Binding a Helical Site on an HD Domain Protein with a Nanobody

A surface that mixes aromatic and aliphatic side chains with charged ones poses a double problem: a binder must cover the greasy parts while replacing the water it strips from the polar ones. The site studied here, on an HD domain-containing protein from Mucilaginibacter, was such a surface, built from helices and neighboring loops. All structures and binding effects below were predicted by computation, and none is an experimental finding.

Target sequence: MSKAALLRDAETYVTQLLSSQLSADMHFHNMVHTRRVVAATKDIVAHSPISKSDARIVEIAAWFHDTGYCYAYAGHEDSSIAIAATFLTQQGMDEGFINKVTGCIRATQMPQNPQNLLEQILCDADLYHLSVPEYTERSALLRREWAIRLKKAYTDREWTQSNISLLTHHTYFTNYGKTVLQKRKLDNIDALLANFPK

Starting nanobody: QVQLQESGGGSVQAGGSLTLSCAASGYTFSRYAMGWFRQAPGKENEGVAAIDLNFGDTTYADSVKGRFTISRDNAKDTVYLRMNSLKPEDTAIYYCASDEFLISLSPGYDYWGQGTQVTVSS

Folding the sequences together gives this model.
Amino acid sequence: MSKAALLRDAETYVTQLLSSQLSADMHFHNMVHTRRVVAATKDIVAHSPISKSDARIVEIAAWFHDTGYCYAYAGHEDSSIAIAATFLTQQGMDEGFINKVTGCIRATQMPQNPQNLLEQILCDADLYHLSVPEYTERSALLRREWAIRLKKAYTDREWTQSNISLLTHHTYFTNYGKTVLQKRKLDNIDALLANFPK
Amino acid sequence: QVQLQESGGGSVQAGGSLTLSCAASGYTFSRYAMGWFRQAPGKENEGVAAIDLNFGDTTYADSVKGRFTISRDNAKDTVYLRMNSLKPEDTAIYYCASDEFLISLSPGYDYWGQGTQVTVSS
């Protein structure tokens, strides 16, 4: 199996799975988010000291990391792991390769606890949106998703306080995360503090 | 599955103090909140105080600010409500609640304890 063929097959598989099985009310955790996390993974990989072989592992993990939302909202990581492992077994990948992919997916479970660089890369990619200028728009999508899927409604003050707490306590793991993404995240913290509801 | 057990309720004179405890078990490992709620006879369930178990953020109902303190001991999986300067209007069944999401004084928490009676006599 060529490296390009595996990534292309993973993209095709995940695209078909999410389009056919993912609920339409997944306003944040959808195909757009998956593509953003894959793109974020590539950005972080480009600034990380890893091999092309290891880059493929974390990119595949990025494609599969949220596929479990097709079956469960809470605990989706376990379903994502099972889906990824099944796909990779059918592609003929060995246990060592599969364990590296599923380890990356598992590391994204909150609170994040990555044990190696590949896991750190996916963890930073999964929370890349904390560092983008569109953060408030992305946060609003998540708020809407929680209101529908979890029936959790919060006041503007409660939501903003929680977002400030998350961004303030969160730390990126990779060198690129700590030196580049962290600075961009500070801009979002400042914006949230300046607009804190009374 | 999350299980919550309240303790420390009882009867006190107005101006007295009481500390409630909520022991939790069966957690799944994510961010979560714990809150204290109360229900007086004929009244709706109301939020009293809540705490974020990961970061320690707290919120209080206006009626208890300055008198009640919520705190946590994560090593014991226990949350406390220290109630000072108690008033007869604090008389209620006090419930501990837990959620895997954000702190709130709204009663939309996923898991609830059995409740403990607090009676404040004049």

Numbering runs sequentially along each chain and follows no antibody scheme. At the start, the binder's CDR3 lay against the target's stretch from W146 to S162, while CDR2 met target S165 and H169. Each mutant was compared with the parent, meaning the best design up to that point. Swapped residues always belong to the binder.

The first swap was F101→Y in CDR3, where the phenylalanine rested against target W146, L150 and K152. The mutant outperformed the starting design in silico and became the parent. Tyrosine kept the same partners, so the contacts did not explain the gain, although a polar tip may suit a patch bordered by lysine.

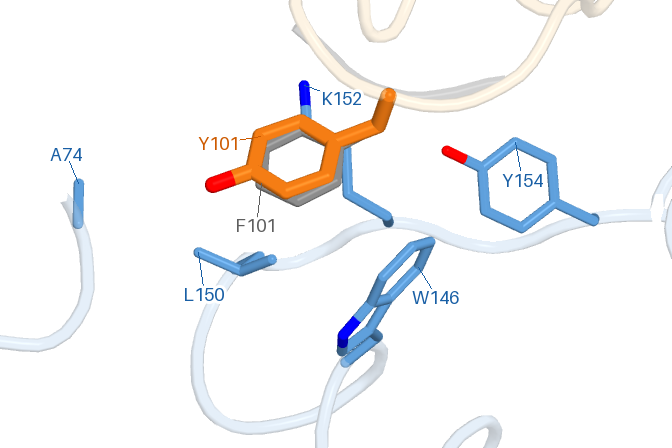
F101→Y is shown with the old side chain in gray, the new one in orange, and target residues including W146, L150 and K152 in blue. Throughout, dashed lines are the polar contacts of just the one model drawn; the text counts only contacts that most of the models share.

The next mutant combined F29→L in CDR1 with L102→F in CDR3. F29 had no stable contact, whereas L102 nestled against target W146, Y154, W159 and S162 and made a backbone hydrogen bond to Y154. The pair outperformed the parent in silico, and both swaps were kept. F102 retained those contacts and reached target N163 and L166, binder F55 also met L166, and L29 grazed target Q109, M110 and P111. The larger ring probably filled the aromatic pocket better, but this mutant could not separate the two swaps.

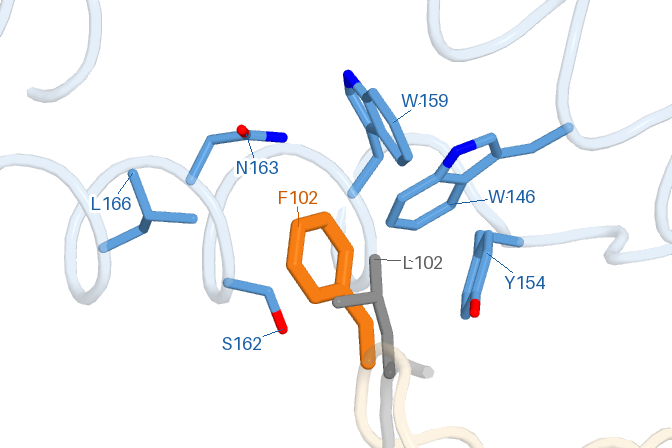
L102→F is shown among target W146, Y154, W159, S162, N163 and L166.

E100→K, at a CDR3 position with no lasting contact, was paired with F102→M in that pocket. In silico, this mutant underperformed badly. M102 fell short of target N163 and L166, K100 found no partner, and the backbone of binder T58 gained a hydrogen bond to target Q161. Poorer filling, the charge reversal or both could have been responsible.

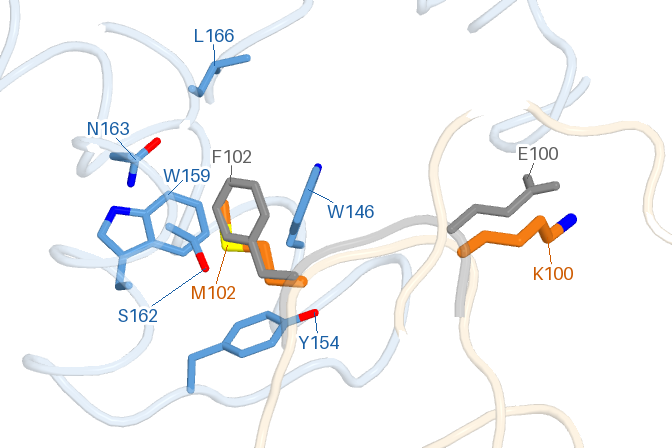
F102→M and E100→K are shown with target W146, Y154, W159, N163 and L166.

S106→R and D110→E came together in CDR3. The serine brushed target A153 and E158, and the aspartate formed a salt bridge with target K152. The mutant underperformed by a wide margin in silico. It could not be placed reliably on the target, leaving open whether arginine's bulk or the longer acid was at fault.

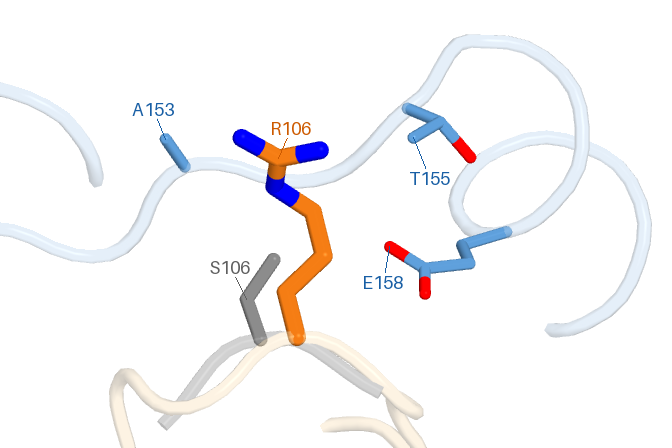
S106→R is shown near target A153, T155 and E158.

Another mutant carried R31→I, at a CDR1 position without a regular partner, and F55→V, where the CDR2 ring lay on target S165, L166 and H169. It heavily underperformed the parent in silico, and its binding position was uncertain. Valine may have been too short to cover that helix face, though the swap at 31 could also have mattered.

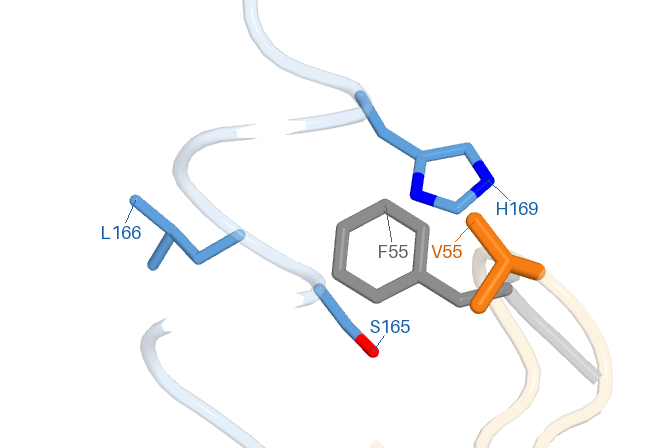
F55→V is overlaid on the parent's pose beside target S165, L166 and H169.

Y109→F removed the hydroxyl from a CDR3 tyrosine that only skimmed target K152. The result underperformed in silico. F109 held no contact, binder F102 lost target L166, and the bond from binder T58 to target Q161 appeared again. The tyrosine may have helped set the loop's shape.

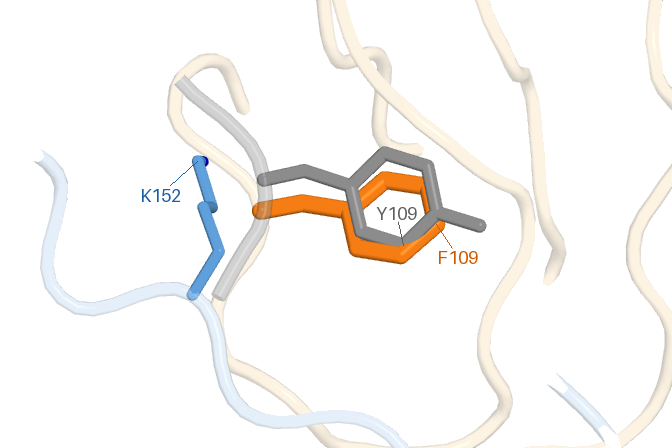
Y109→F is shown beside target K152.

Y109→W put a larger ring in the same lightly contacting position. This mutant underperformed severely in silico, with no dependable placement. Taken with phenylalanine, it suggested that both the size and the hydroxyl of tyrosine mattered here.

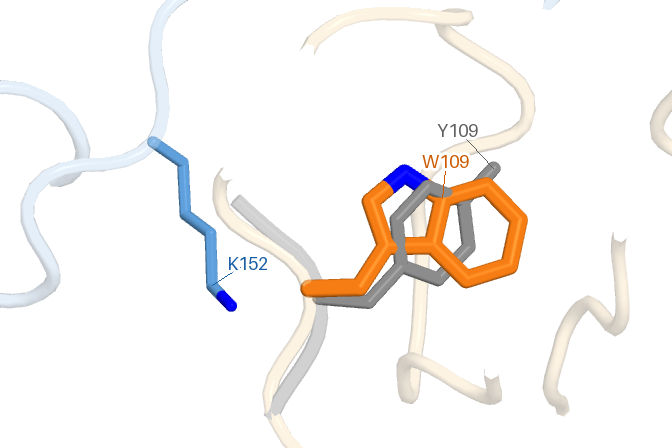
Y109→W is overlaid on the parent's pose near target K152.

L105→W changed a CDR3 residue whose backbone hydrogen-bonded to target E158. In silico it greatly underperformed the parent. No clear binding arrangement emerged, perhaps because a rigid ring disturbed the loop that presented this backbone.

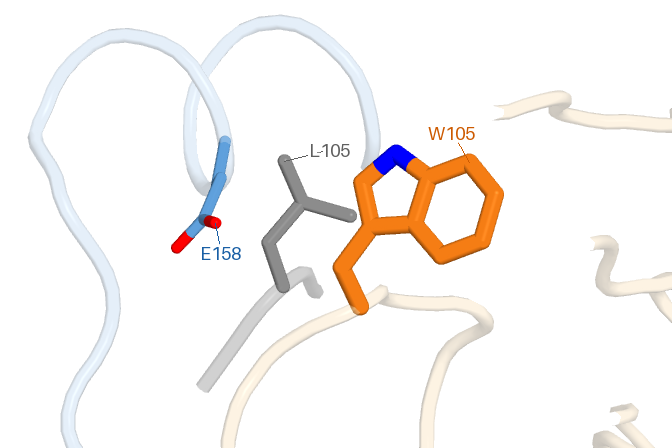
L105→W is shown beside target E158.

I103→L accompanied D110→N in CDR3. The isoleucine lightly touched target Y154, E158 and S162, while the aspartate paired with target K152. Together the swaps underperformed in silico. L103 added a faint contact with target Q161, and N110 offered K152 only a neutral hydrogen bond. Binder F102 again lost L166 as T58 bonded to Q161. The missing charge was a plausible cause, but it was not tested alone.

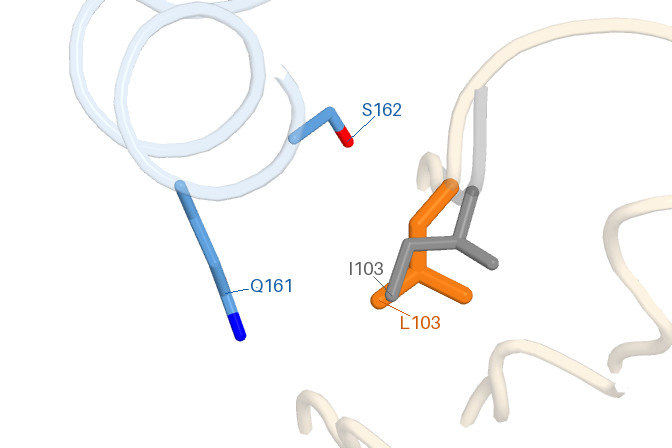
I103→L is shown near target Q161 and S162.

D99→Q replaced the other CDR3 aspartate in a salt bridge with target K152. On its own, this swap underperformed sharply in silico. Glutamine still hydrogen-bonded to the lysine, and the same shifts at binder F102 and T58 recurred. A longer, neutral amide was apparently a poor substitute for a short acid.

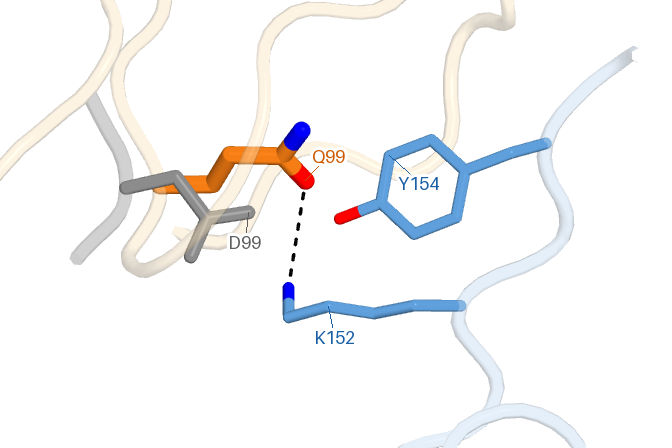
D99→Q is shown with target K152 and Y154.

G108→I added a side chain to a CDR3 residue whose backbone hydrogen-bonded to target K152. The mutant outperformed its parent in silico and took its place. I108 preserved the bond and settled against target K152 and Y154. It probably covered the lysine's hydrocarbon stem and part of the tyrosine ring, nonpolar surface that glycine could not reach.

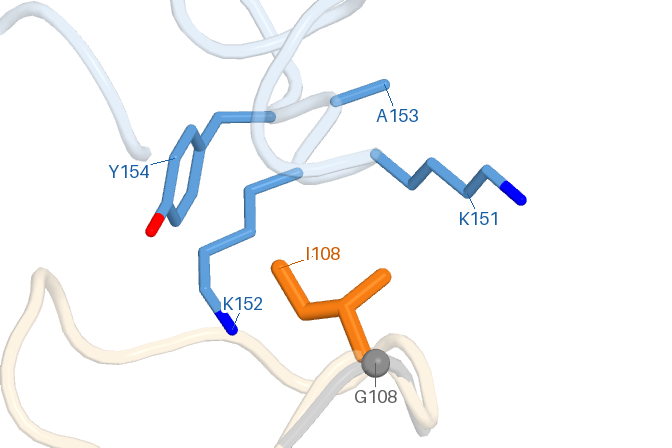
G108→I is shown beside target K151, K152, A153 and Y154.

F102→M was then made alone, replacing the ring that spanned the pocket from target W146 to L166. It underperformed the new parent in silico. Methionine kept the aromatic neighbors, S162 and the backbone bond, but missed N163 and L166. With the swap isolated, the case for a broad ring here grew stronger.

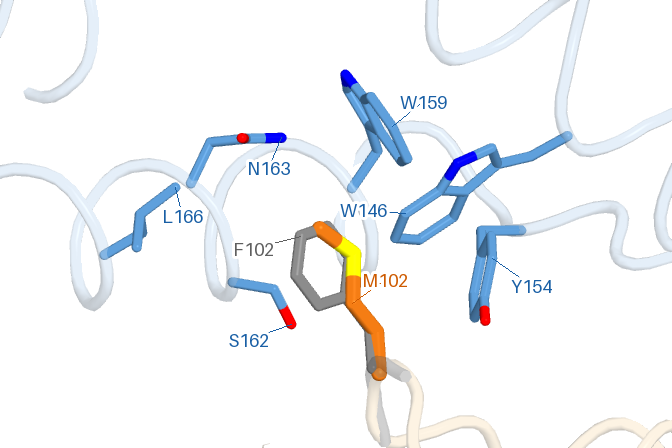
F102→M is shown among target W146, Y154, W159, N163 and L166.

Y101→R exchanged the ring lying on target W146, L150 and K152 for a positively charged side chain. The mutant roughly matched the parent in silico and was not kept. Arginine touched the same residues, so a large side chain with a polar end seemed sufficient, aromatic or not.

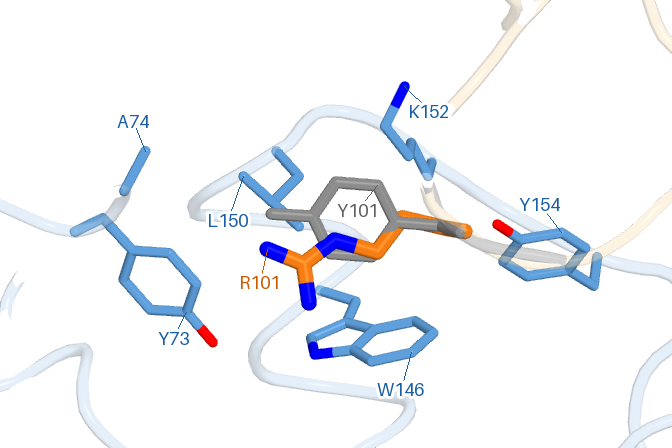
Y101→R is shown with target W146, L150 and K152.

L105→H returned to the leucine whose backbone bonded to target E158. The mutant underperformed drastically in silico and had no trustworthy placement. Since histidine and tryptophan fared alike, rings seemed ill suited to this position, though no contacts were available to show why.

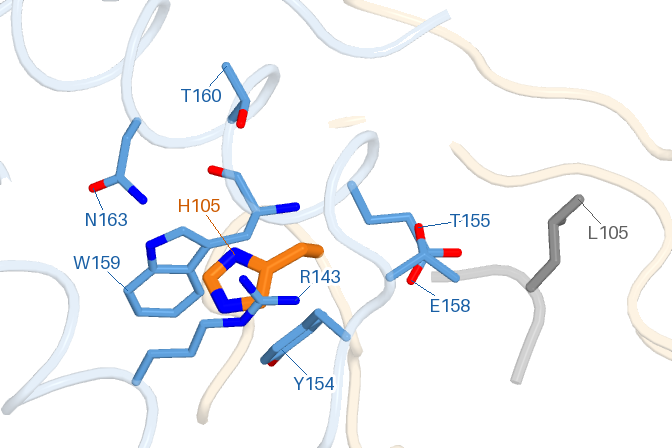
L105→H is overlaid on the parent's pose near target Y154, E158 and W159.

T58→V in CDR2 and S106→T in CDR3 altered residues that just grazed target Q161 and E158, respectively. In silico the pair performed about as well as the parent, which was retained. Both light contacts persisted, as might be expected for conservative swaps at the rim.

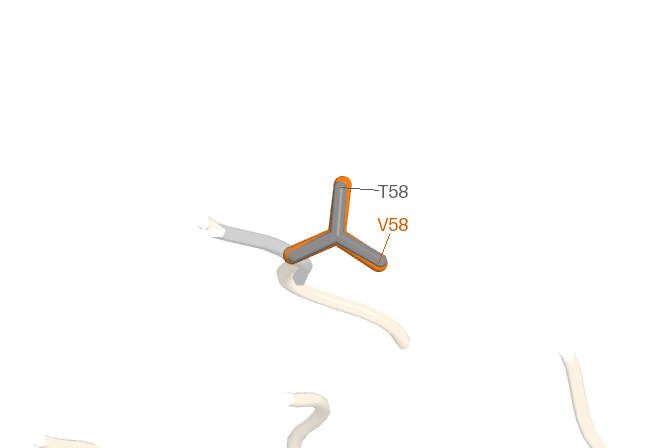
T58→V is shown with no target residue close enough to be drawn.

L29→N made a polar residue of the CDR1 leucine that brushed target Q109. It neither outperformed nor underperformed in silico, so leucine stayed. Asparagine made only glancing contact with target Q109, M110 and P111. This indifference hinted that the earlier gain from F29→L and L102→F came mainly from position 102.

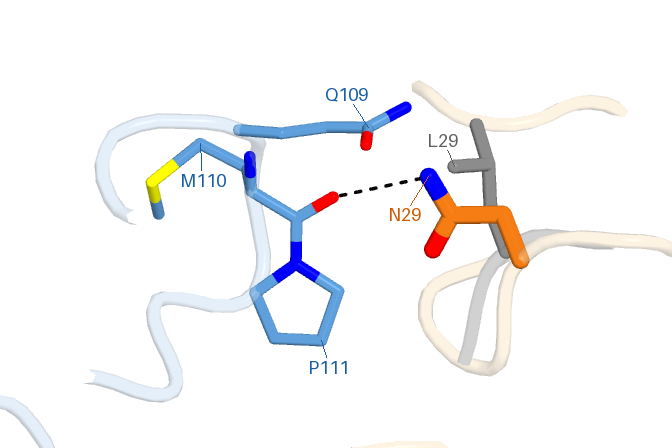
L29→N is shown near target Q109, M110 and P111.

I108→D placed an acid where isoleucine leaned on target K152 and Y154. The mutant underperformed the parent by far in silico, and no credible complex was predicted. Despite the nearby lysine, this spot apparently favored nonpolar cover, and another negative charge may have repelled binder D99 and D110.

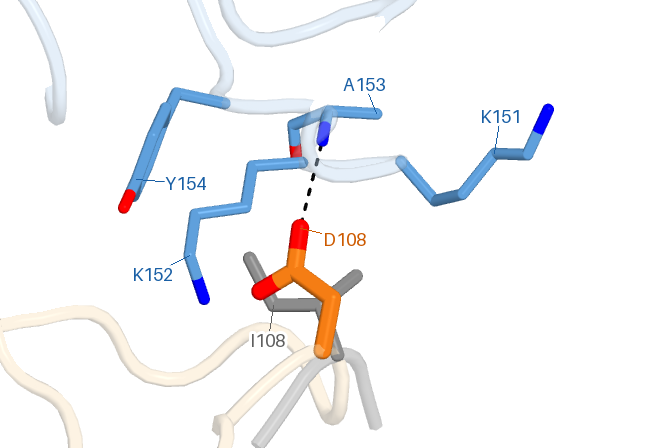
I108→D is shown beside target K151, K152, A153 and Y154.

F102→Q put an amide in place of the ring seated among target W146, Y154 and W159. This mutant underperformed in silico. Glutamine lost target N163 and L166, along with the backbone bond to Y154. A slim, polar side chain presumably filled the pocket less well.

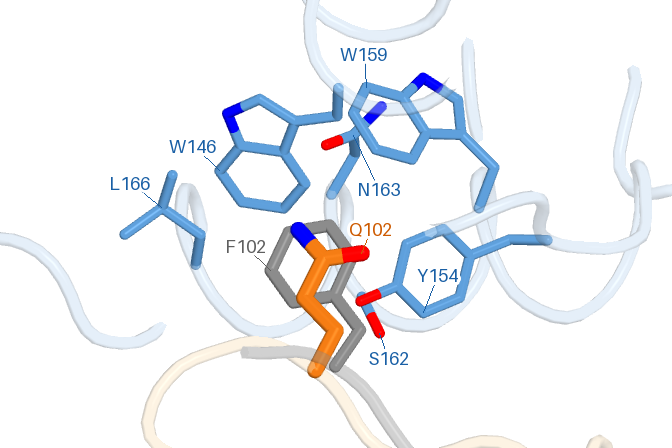
F102→Q is shown among target W146, Y154, W159, N163 and L166.

The best design overall carried F29→L, F101→Y, L102→F and G108→I. It far outperformed the starting nanobody in silico, and its interface was predicted with confidence.

Final nanobody: QVQLQESGGGSVQAGGSLTLSCAASGYTLSRYAMGWFRQAPGKENEGVAAIDLNFGDTTYADSVKGRFTISRDNAKDTVYLRMNSLKPEDTAIYYCASDEYFISLSPIYDYWGQGTQVTVSS

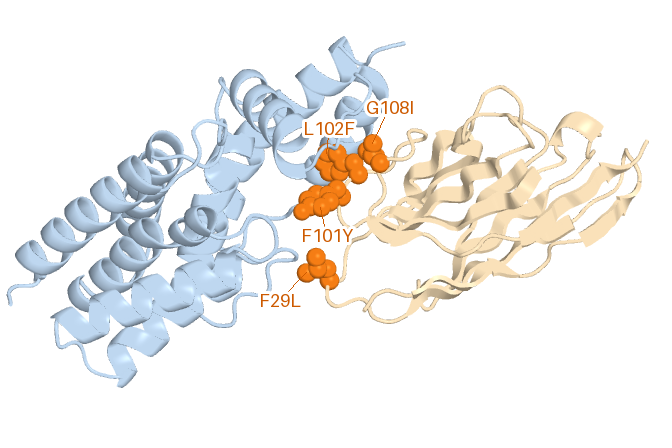
The final complex is shown with the target in pale blue, the binder in pale orange, and the changed side chains as orange spheres.

For this target, the predictions favored an interface carried by CDR3. Binder position 102 did best with phenylalanine, filling the pocket of target W146, Y154 and W159 out to N163 and L166. Target K152 was best served by aspartates at binder 99 and probably 110, with isoleucine at 108 covering it and Y154. Position 101 suited a large side chain with a polar end, either tyrosine or arginine. Binder S104 and the backbone of L105 hydrogen-bonded to target E158, while in CDR2, F55 covered target S165, L166 and H169, and D57 bonded to S165.

The predictions disfavored neutralizing D99, slimming F102, putting an acid at 108 or a ring at 105, and trading Y109 for another aromatic. Binder positions 29, 58 and 106 tolerated modest swaps but gained nothing from them.